# Antibody mutations against a DUF1918 domain

The target is a DUF1918 domain-containing protein from Halobacteria: MAEFSTGDTVRIDIPDETDPDHDSYHGGHGRIIDVVKGEITTITGEQIEEPRYRIRLSDGEELELPAHAIRPPIQ

The starting antibody Fv, numbered sequentially along its heavy (H:) and light (L:) chains: VH: QVQLQESGPGLVKPSETLSLTCSISGVSMSGDGWSWIRQSPGKGLEWIGYILSSGSTNYNPSLKSRLTISVDTSKNQFSLKITSVTAADTAVYYCASYKLTYSSGFDYWGQGTPVTVSS VL: EIVLTQSPATLSVSPGGRASLSCRASQSINNNLSWYQQKPGQAPRLVIYGASRLATDISPRFSGSRSGTDFNLTISRMQSGDFAVYFCQQFRNLTFTFGQGTKLEIK

A model of the two together, with the target as the first chain:
């Protein structure tokens, strides 16, 4: 799983076009402002720790996204 | 099959602490945000804050200074404390869940518990 | 703070009719708007999320739409169970706010 830190620039990756968050956020860039602990339950019922990231976009909007929704930036 | 149920005292004296618990059944607490929402006469719905199963919180800035939300995953419960209450805190208090996405809403709600702040 | 302004405050519709409820956001919220139905003595019930997506077990007689910061909830072929108070709700900057409600009553 990719690791990101406060201050990193990231790209939002929500590729499912049927997800309403796709139109709003997919492909946008932001900067990580905080790393928050989260948990998910796997398909097999196992609970695992997954970080969530608080991200500030260029317009100042703040989001909190799961680790699988962010990627390294595109230059 | 998912059920949320609020419990706690229905009457609280001014300046004291409001304390509520939400019991959750039918779902694991991981993966969702666990929220408190209140509805006052004449003011409508107000979001109070949420907690993740990890203990991470996010509070309504207008209430943050008086507010504590806690979680006990071993009991499948989360709680609300509001200190220094006034009549403005009189409301029906709901617990609710939401999926941690920006387009989602609160998909499961408790039935609500009325709390009156009165001498 | 983002303010949601609902109109009208009260809307009277005959059974079998069509209702259109409005929610206007004070600034852009993308598609981050949900609609709730609340009957007396009950908790709110989610009916629309993501501006236009039907919530689980909600009749397709309900539909949501967006034009910029203006959002609408439409209910076709009104049934007795549809007469209730409706709230819109947004989520931006990790903060939720609700509209003041529209009461939908029998004409």
């Amino acid at each position: 799983m990719a690791e990101f830190s406060t201050g990193d620039t990231v790209r939002i990756d929500i590729p499912d076009e049927t997800d309403p968050d796709h139109d709003s956020y997919h492909g946008g860039h932001g900067r990580i402002i905080d790393v928050v602990k989260g948990e998910i339950t796997t398909i097999t019922g196992e609970q695992i720790e997954e970080p969530r990231y608080r991200i500030r976009l260029s317009d100042g909007e703040e989001l909190e996204l799961p680790a699988h929704a962010i990627r390294p930036p595109i230059q | 099959q998912v059920q949320l149920q609020e419990s706690g005292p229905g009457l609280v004296k001014p300046s004291e602490t409001l304390s509520l618990t939400c019991s959750i059944s039918g779902v694991s607490m991981s993966g969702d945000g666990w929220s408190w929402i209140r509805q006052s006469p004449g003011k409508g719905l107000e979001w109070i804050g949420y907690i993740l199963s990890s203990g991470s919180t996010n509070y309504n800035p207008s209430l943050k200074s008086r507010l504590t939300i806690s979680v006990d995953t071993s009991k499948n419960q989360f709680s609300l404390k509001i200190t220094s209450v006034t009549a403005a805190d009189t409301a029906v208090y709901y617990c609710a869940s939401y999926k941690l996405t920006y387009s989602s809403g609160f998909d499961y709600w408790g039935q609500g518990t009325p709390v009156t702040v009165s001498s | 703070e983002i303010v949601l302004t609902q109109s009208p405050a009260t809307l009277s519709v005959s059974p079998g009719g069509r209702a259109s409820l409005s929610c206007r956001a004070s600034q852009s919220i993308n598609n981050n708007l949900s609609w709730y139905q609340q009957k007396p003595g009950q908790a709110p019930r989610l009916v629309i999320y993501g501006a236009s997506r039907l919530a689980t077990d909600i009749s397709p007689r309900f539909s949501g739409s967006r034009s910029g910061t203006d959002f609408n909830l439409t209910i076709s072929r009104m049934q007795s169970g549809d007469f209730a108070v409706y709230f819109c709700q947004q989520f931006r900057n990790l903060t939720f706010t609700f509209g003041q409600g529209t009461k939908l009553e029998i004409k």

All structures and binding effects described here are computed, not measured.

## The light-chain loops

Does L:N30Y make the association with the target less stable? No, predicted stability is about the same as for the starting design, our first reference. In CDR-L1, L:N30 rests against S24 of a target helix. Tyrosine also reaches the target's Y25, and L:L94 gains a contact with its E62, but the extra packing brings no clear benefit, so the reference stands.

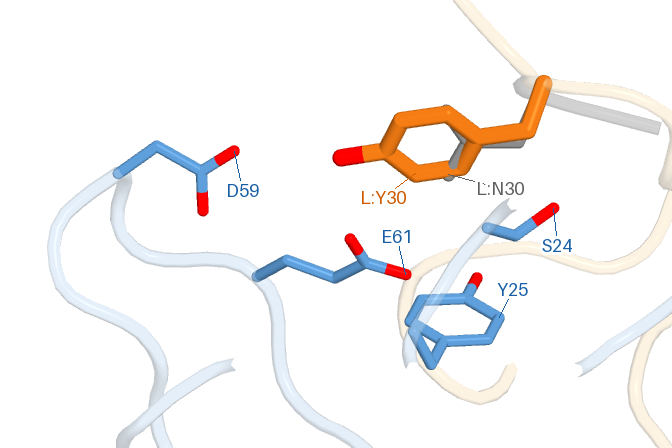
L:N30Y near target S24, Y25, D59 and E61, with the old side chain gray, the new one orange and target residues blue. Each close-up shows one of several predicted models, with close polar atoms joined by dashes; the text follows the consensus of the predictions, so the two can differ.

Is L:N30W an improvement or a regression in binding? A large predicted regression. Where asparagine lay against target S24, tryptophan yields no reliable model of the complex. Since tyrosine fits, the bulkier double ring may exceed the available room.

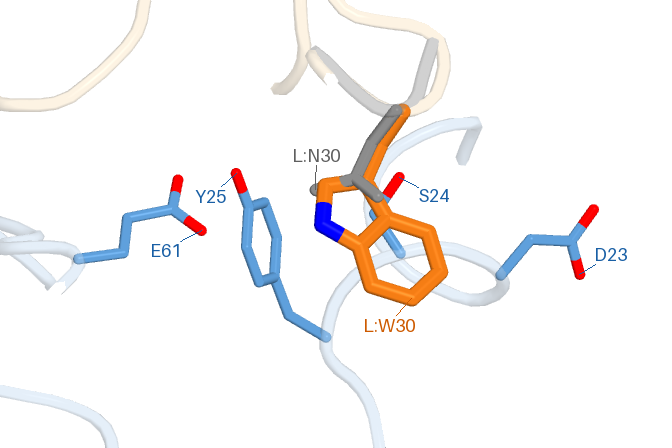
L:N30W laid onto the reference pose, near target D23, S24, Y25 and E61.

How would L:G50M change the interaction? It is predicted to weaken it greatly. This CDR-L2 glycine only grazes target P20, and with methionine the antibody finds no convincing placement. A long side chain may crowd the helix or disturb the loop.

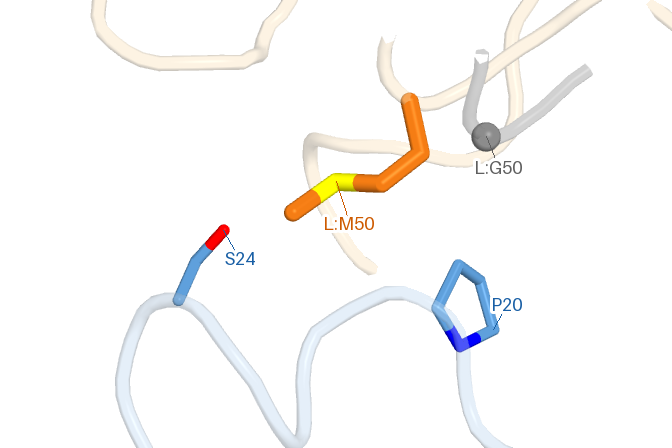
L:G50M near target P20 and S24.

Does L:R92S destabilize the complex? Yes, predicted stability falls sharply. In CDR-L3, L:R92 forms salt bridges with target D59 and E61 and lies against the latter. The serine candidate has no trustworthy pose, probably because a short, neutral side chain cannot hold this acidic pair.

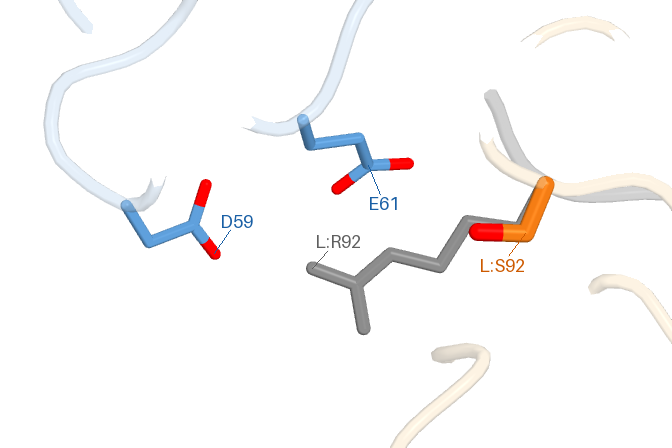
L:R92S laid onto the reference pose, near target D59 and E61.

## CDR-H3 and CDR-L1

Is H:T101S a step forward or back for binding? Neither; it is predicted to perform on par, and is not kept. The CDR-H3 threonine brushes target D21, while serine forms a hydrogen bond to it. H:Y102 and H:S103 already bond to D21, so another partner may add little.

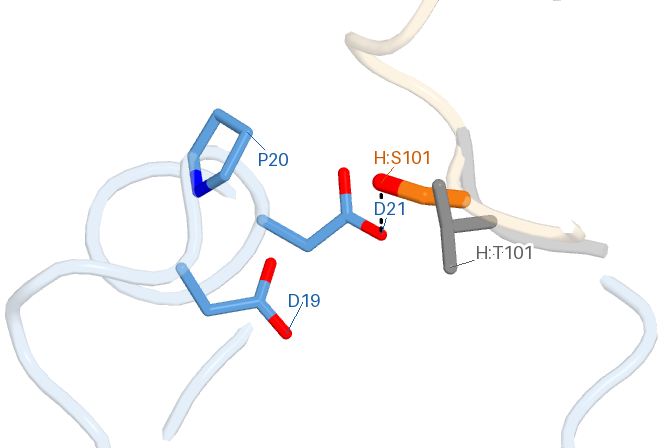
H:T101S near target D19, P20 and D21.

What would L:N30H do to the interaction? It is predicted to strengthen it, and this candidate becomes the reference. Histidine keeps asparagine's contact with target S24, adds packing on Y25 and forms a hydrogen bond to E61. Tyrosine offered similar packing without that bond, which suggests the benefit lies in a compact polar ring linking the target's helix to its strand.

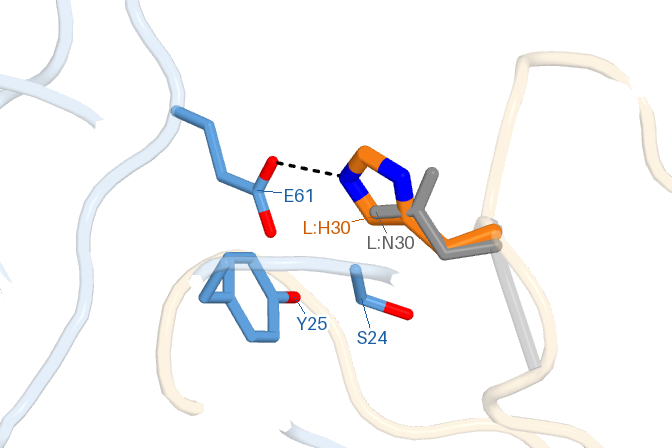
L:N30H near target S24, Y25 and E61.

Does L:N31L make the association less stable? No, it is predicted to become more stable, and the mutation joins L:N30H in the reference. This CDR-L1 asparagine hardly meets target S24, whereas leucine settles against P20. Covering the nonpolar proline ring with a hydrophobic side chain plausibly explains the gain.

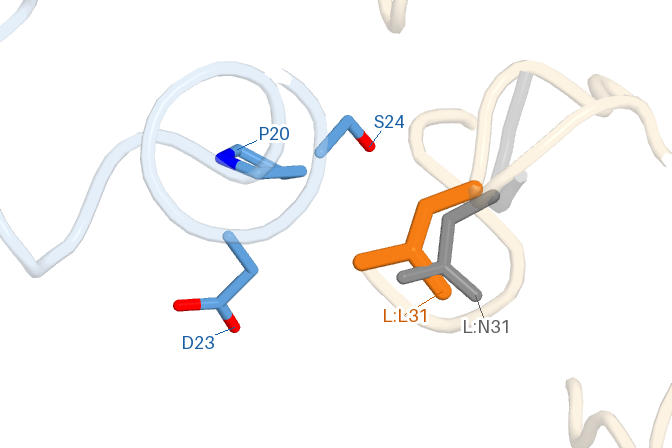
L:N31L near target P20, D23 and S24.

Is H:Y102E better or worse for binding? Much worse, by prediction. The CDR-H3 tyrosine packs against target Y25 and L63, and hydrogen-bonds to the backbone of E64 and, through its own backbone, to D21. Glutamate gives no credible complex, probably because it replaces an aromatic anchor with a negative charge among acidic neighbors.

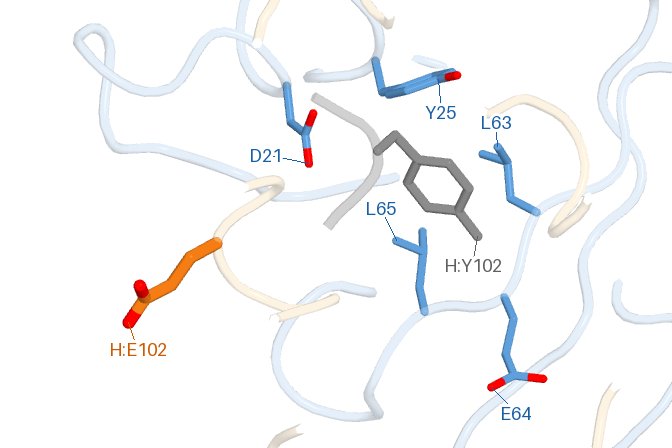
H:Y102E laid onto the reference pose, near target D21, Y25, L63, E64 and L65.

## CDR-L3 and the heavy-chain loops

How would L:L94G affect the interaction? The prediction is a severe weakening. This CDR-L3 leucine lies across R54, L63 and E64 on the target's strands. With glycine no dependable pose emerges, likely because that nonpolar packing disappears and the loop becomes more flexible.

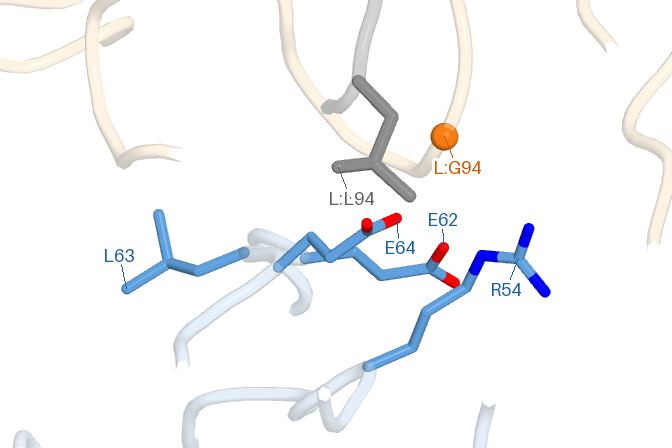
L:L94G near target R54, E62, L63 and E64.

Does H:T101V destabilize the association? Yes, the modelled complex is less stable. Threonine lightly touches target D21, and valine skims both D19 and D21, so the contacts explain little. Threonine and serine perform alike, hinting that a hydroxyl suits these acidic surroundings better than a methyl group.

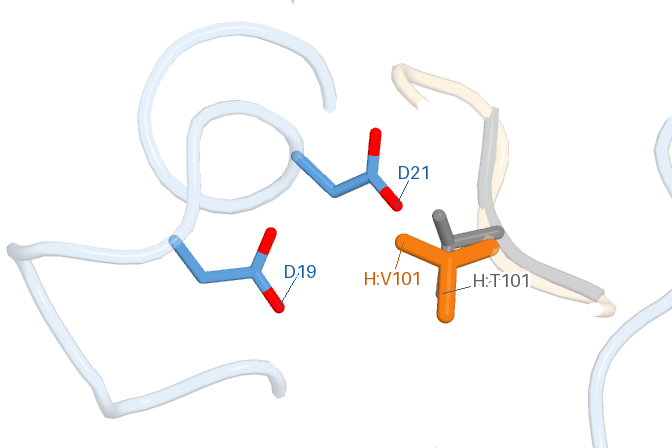
H:T101V near target D19 and D21.

Is H:Y50R an improvement or a regression? A predicted improvement, carried forward into the reference. The CDR-H2 tyrosine scarcely reaches target E64, but arginine forms a salt bridge with it. H:N58 also gains a hydrogen bond to target R54, and H:Y102 gains packing on D21. These gains appear to outweigh the arginine's closeness to the like-charged R54 and the loss of a hydrogen bond from H:S56 to the backbone of target K37.

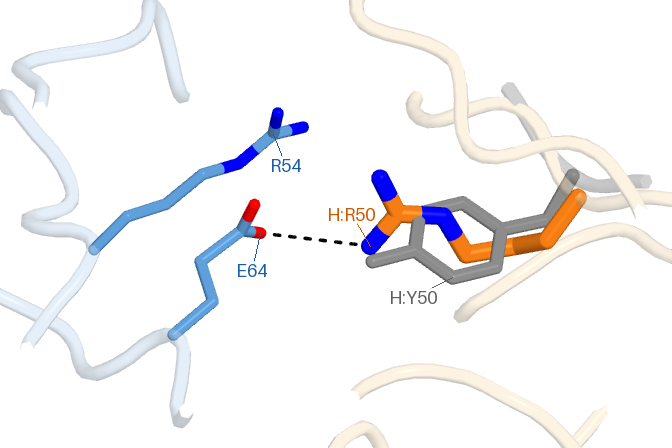
H:Y50R near target R54 and E64.

## CDR-L1 and CDR-L3

How would L:H30S change the interaction? It is expected to weaken it greatly. Serine hydrogen-bonds to target S24 but gives up histidine's packing on S24 and Y25 and its bond to E61. It seems too short to span the helix and the strand.

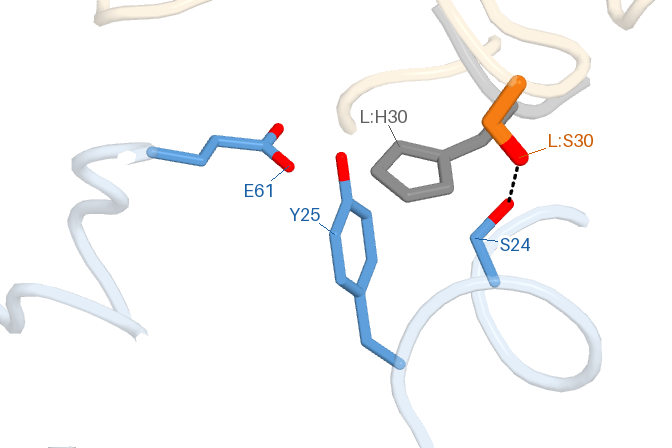
L:H30S near target S24, Y25 and E61.

Does L:N32D lower the stability of the complex? Yes, the computed drop is large. This CDR-L1 asparagine hydrogen-bonds to target Y25, and the aspartate candidate cannot be placed with confidence. Aspartate has nearly the same shape, so the likely causes are its lack of a side-chain hydrogen-bond donor and its negative charge near target D21.

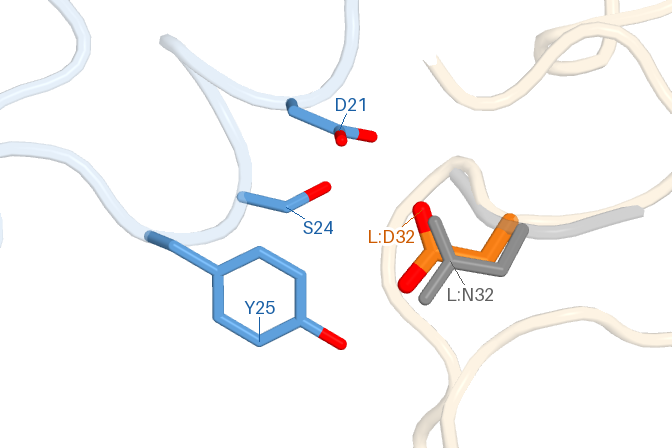
L:N32D laid onto the reference pose, near target D21, S24 and Y25.

Is L:R92P a gain or a loss for binding? A large predicted loss. Like serine, proline cannot replace arginine's salt bridges to target D59 and E61, and no reliable pose results. It may also distort the loop, but the missing charge and reach are common to both substitutions.

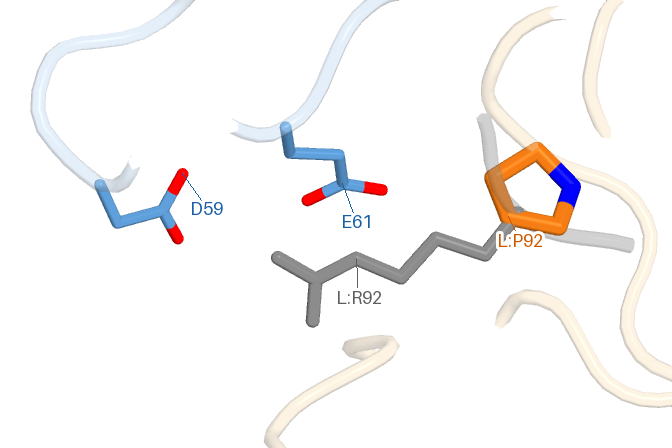
L:R92P near target D59 and E61.

## CDR-H2, CDR-L2 and CDR-L3

What would H:N58D do to the interaction? It is predicted to change little, so the reference stays. In CDR-H2, asparagine's hydrogen bond to target R54 becomes a salt bridge, but the aspartate also sits near the target's negative E64. Attraction and repulsion may roughly cancel.

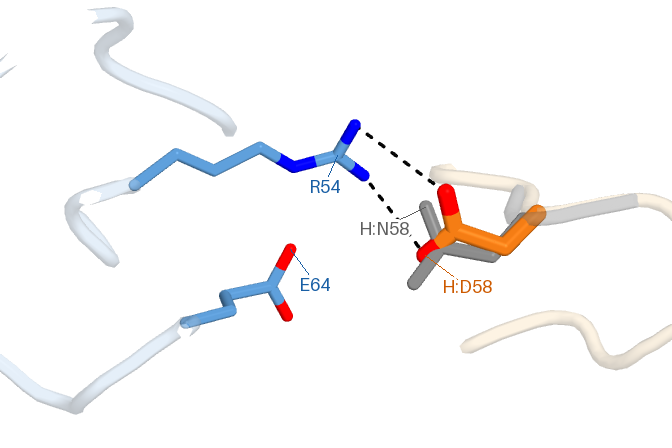
H:N58D near target R54 and E64.

Does L:G50Y make the association less stable? Yes, far less stable in the prediction. Glycine's faint contact with target P20 gives way to a candidate with no convincing pose. Together with the methionine result, this suggests little room for bulk here: a sparse contact need not mean an empty pocket.

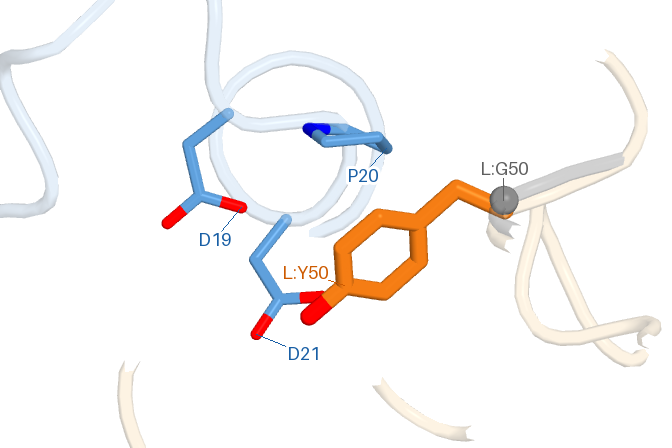
L:G50Y laid onto the reference pose, near target D19, P20 and D21.

Is L:L94E an improvement or a regression? A large predicted regression. Leucine's packing on target R54, L63 and E64 is not replaced by any credible arrangement. Glutamate could in principle pair with R54, but it would also lie near E62 and E64. As with glycine, losing the hydrophobic side chain is a likely cause.

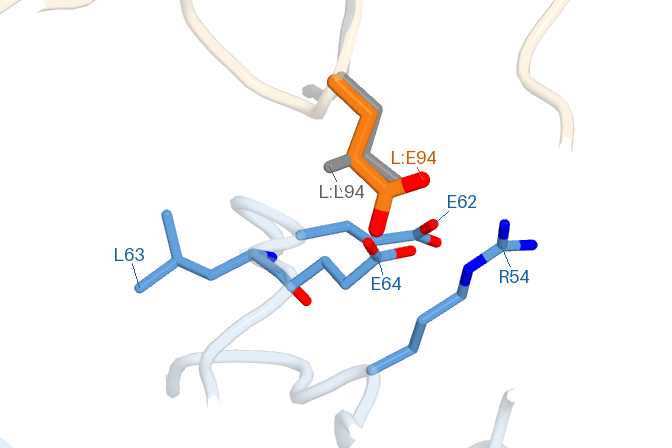
L:L94E laid onto the reference pose, near target R54, E62, L63 and E64.

## The complex as a whole

The best design carries L:N30H, L:N31L and H:Y50R. It is predicted to bind far better than the starting design, with moderate confidence in the modelled interface.

Its sequence: VH: QVQLQESGPGLVKPSETLSLTCSISGVSMSGDGWSWIRQSPGKGLEWIGRILSSGSTNYNPSLKSRLTISVDTSKNQFSLKITSVTAADTAVYYCASYKLTYSSGFDYWGQGTPVTVSS VL: EIVLTQSPATLSVSPGGRASLSCRASQSIHLNLSWYQQKPGQAPRLVIYGASRLATDISPRFSGSRSGTDFNLTISRMQSGDFAVYFCQQFRNLTFTFGQGTKLEIK

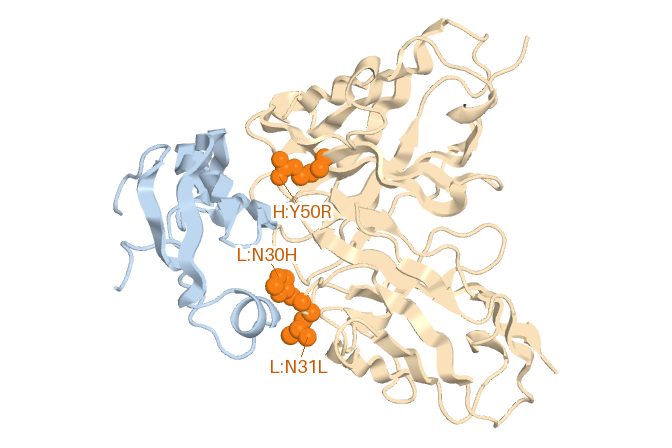
The whole final complex, with the target pale blue, the antibody pale orange and the side chains that differ from the start as orange spheres.

## What this target wants

The predictions favor a binder that grips both the target's P20–Y25 helix and its E61–L65 strand. An aromatic H:Y102 and a compact, hydrogen-bonding histidine at L:30 link the two. Leucines suit the nonpolar surfaces, with L:L31 on target P20 and L:L94 across R54, L63 and E64. Arginines suit the acidic patches, with L:R92 at target D59 and E61 and H:R50 at E64. A neutral asparagine at L:32 is favored beside target Y25, and a small hydroxyl side chain at H:101 beside D21.

The predictions disfavor negative charge at H:102, L:32 and L:94, and even a salt bridge from H:58 to target R54 brings no clear gain. They also argue against bulky replacements for L:G50, tryptophan or serine at L:30, valine at H:101, and trimming away the side chains of L:R92 or L:L94.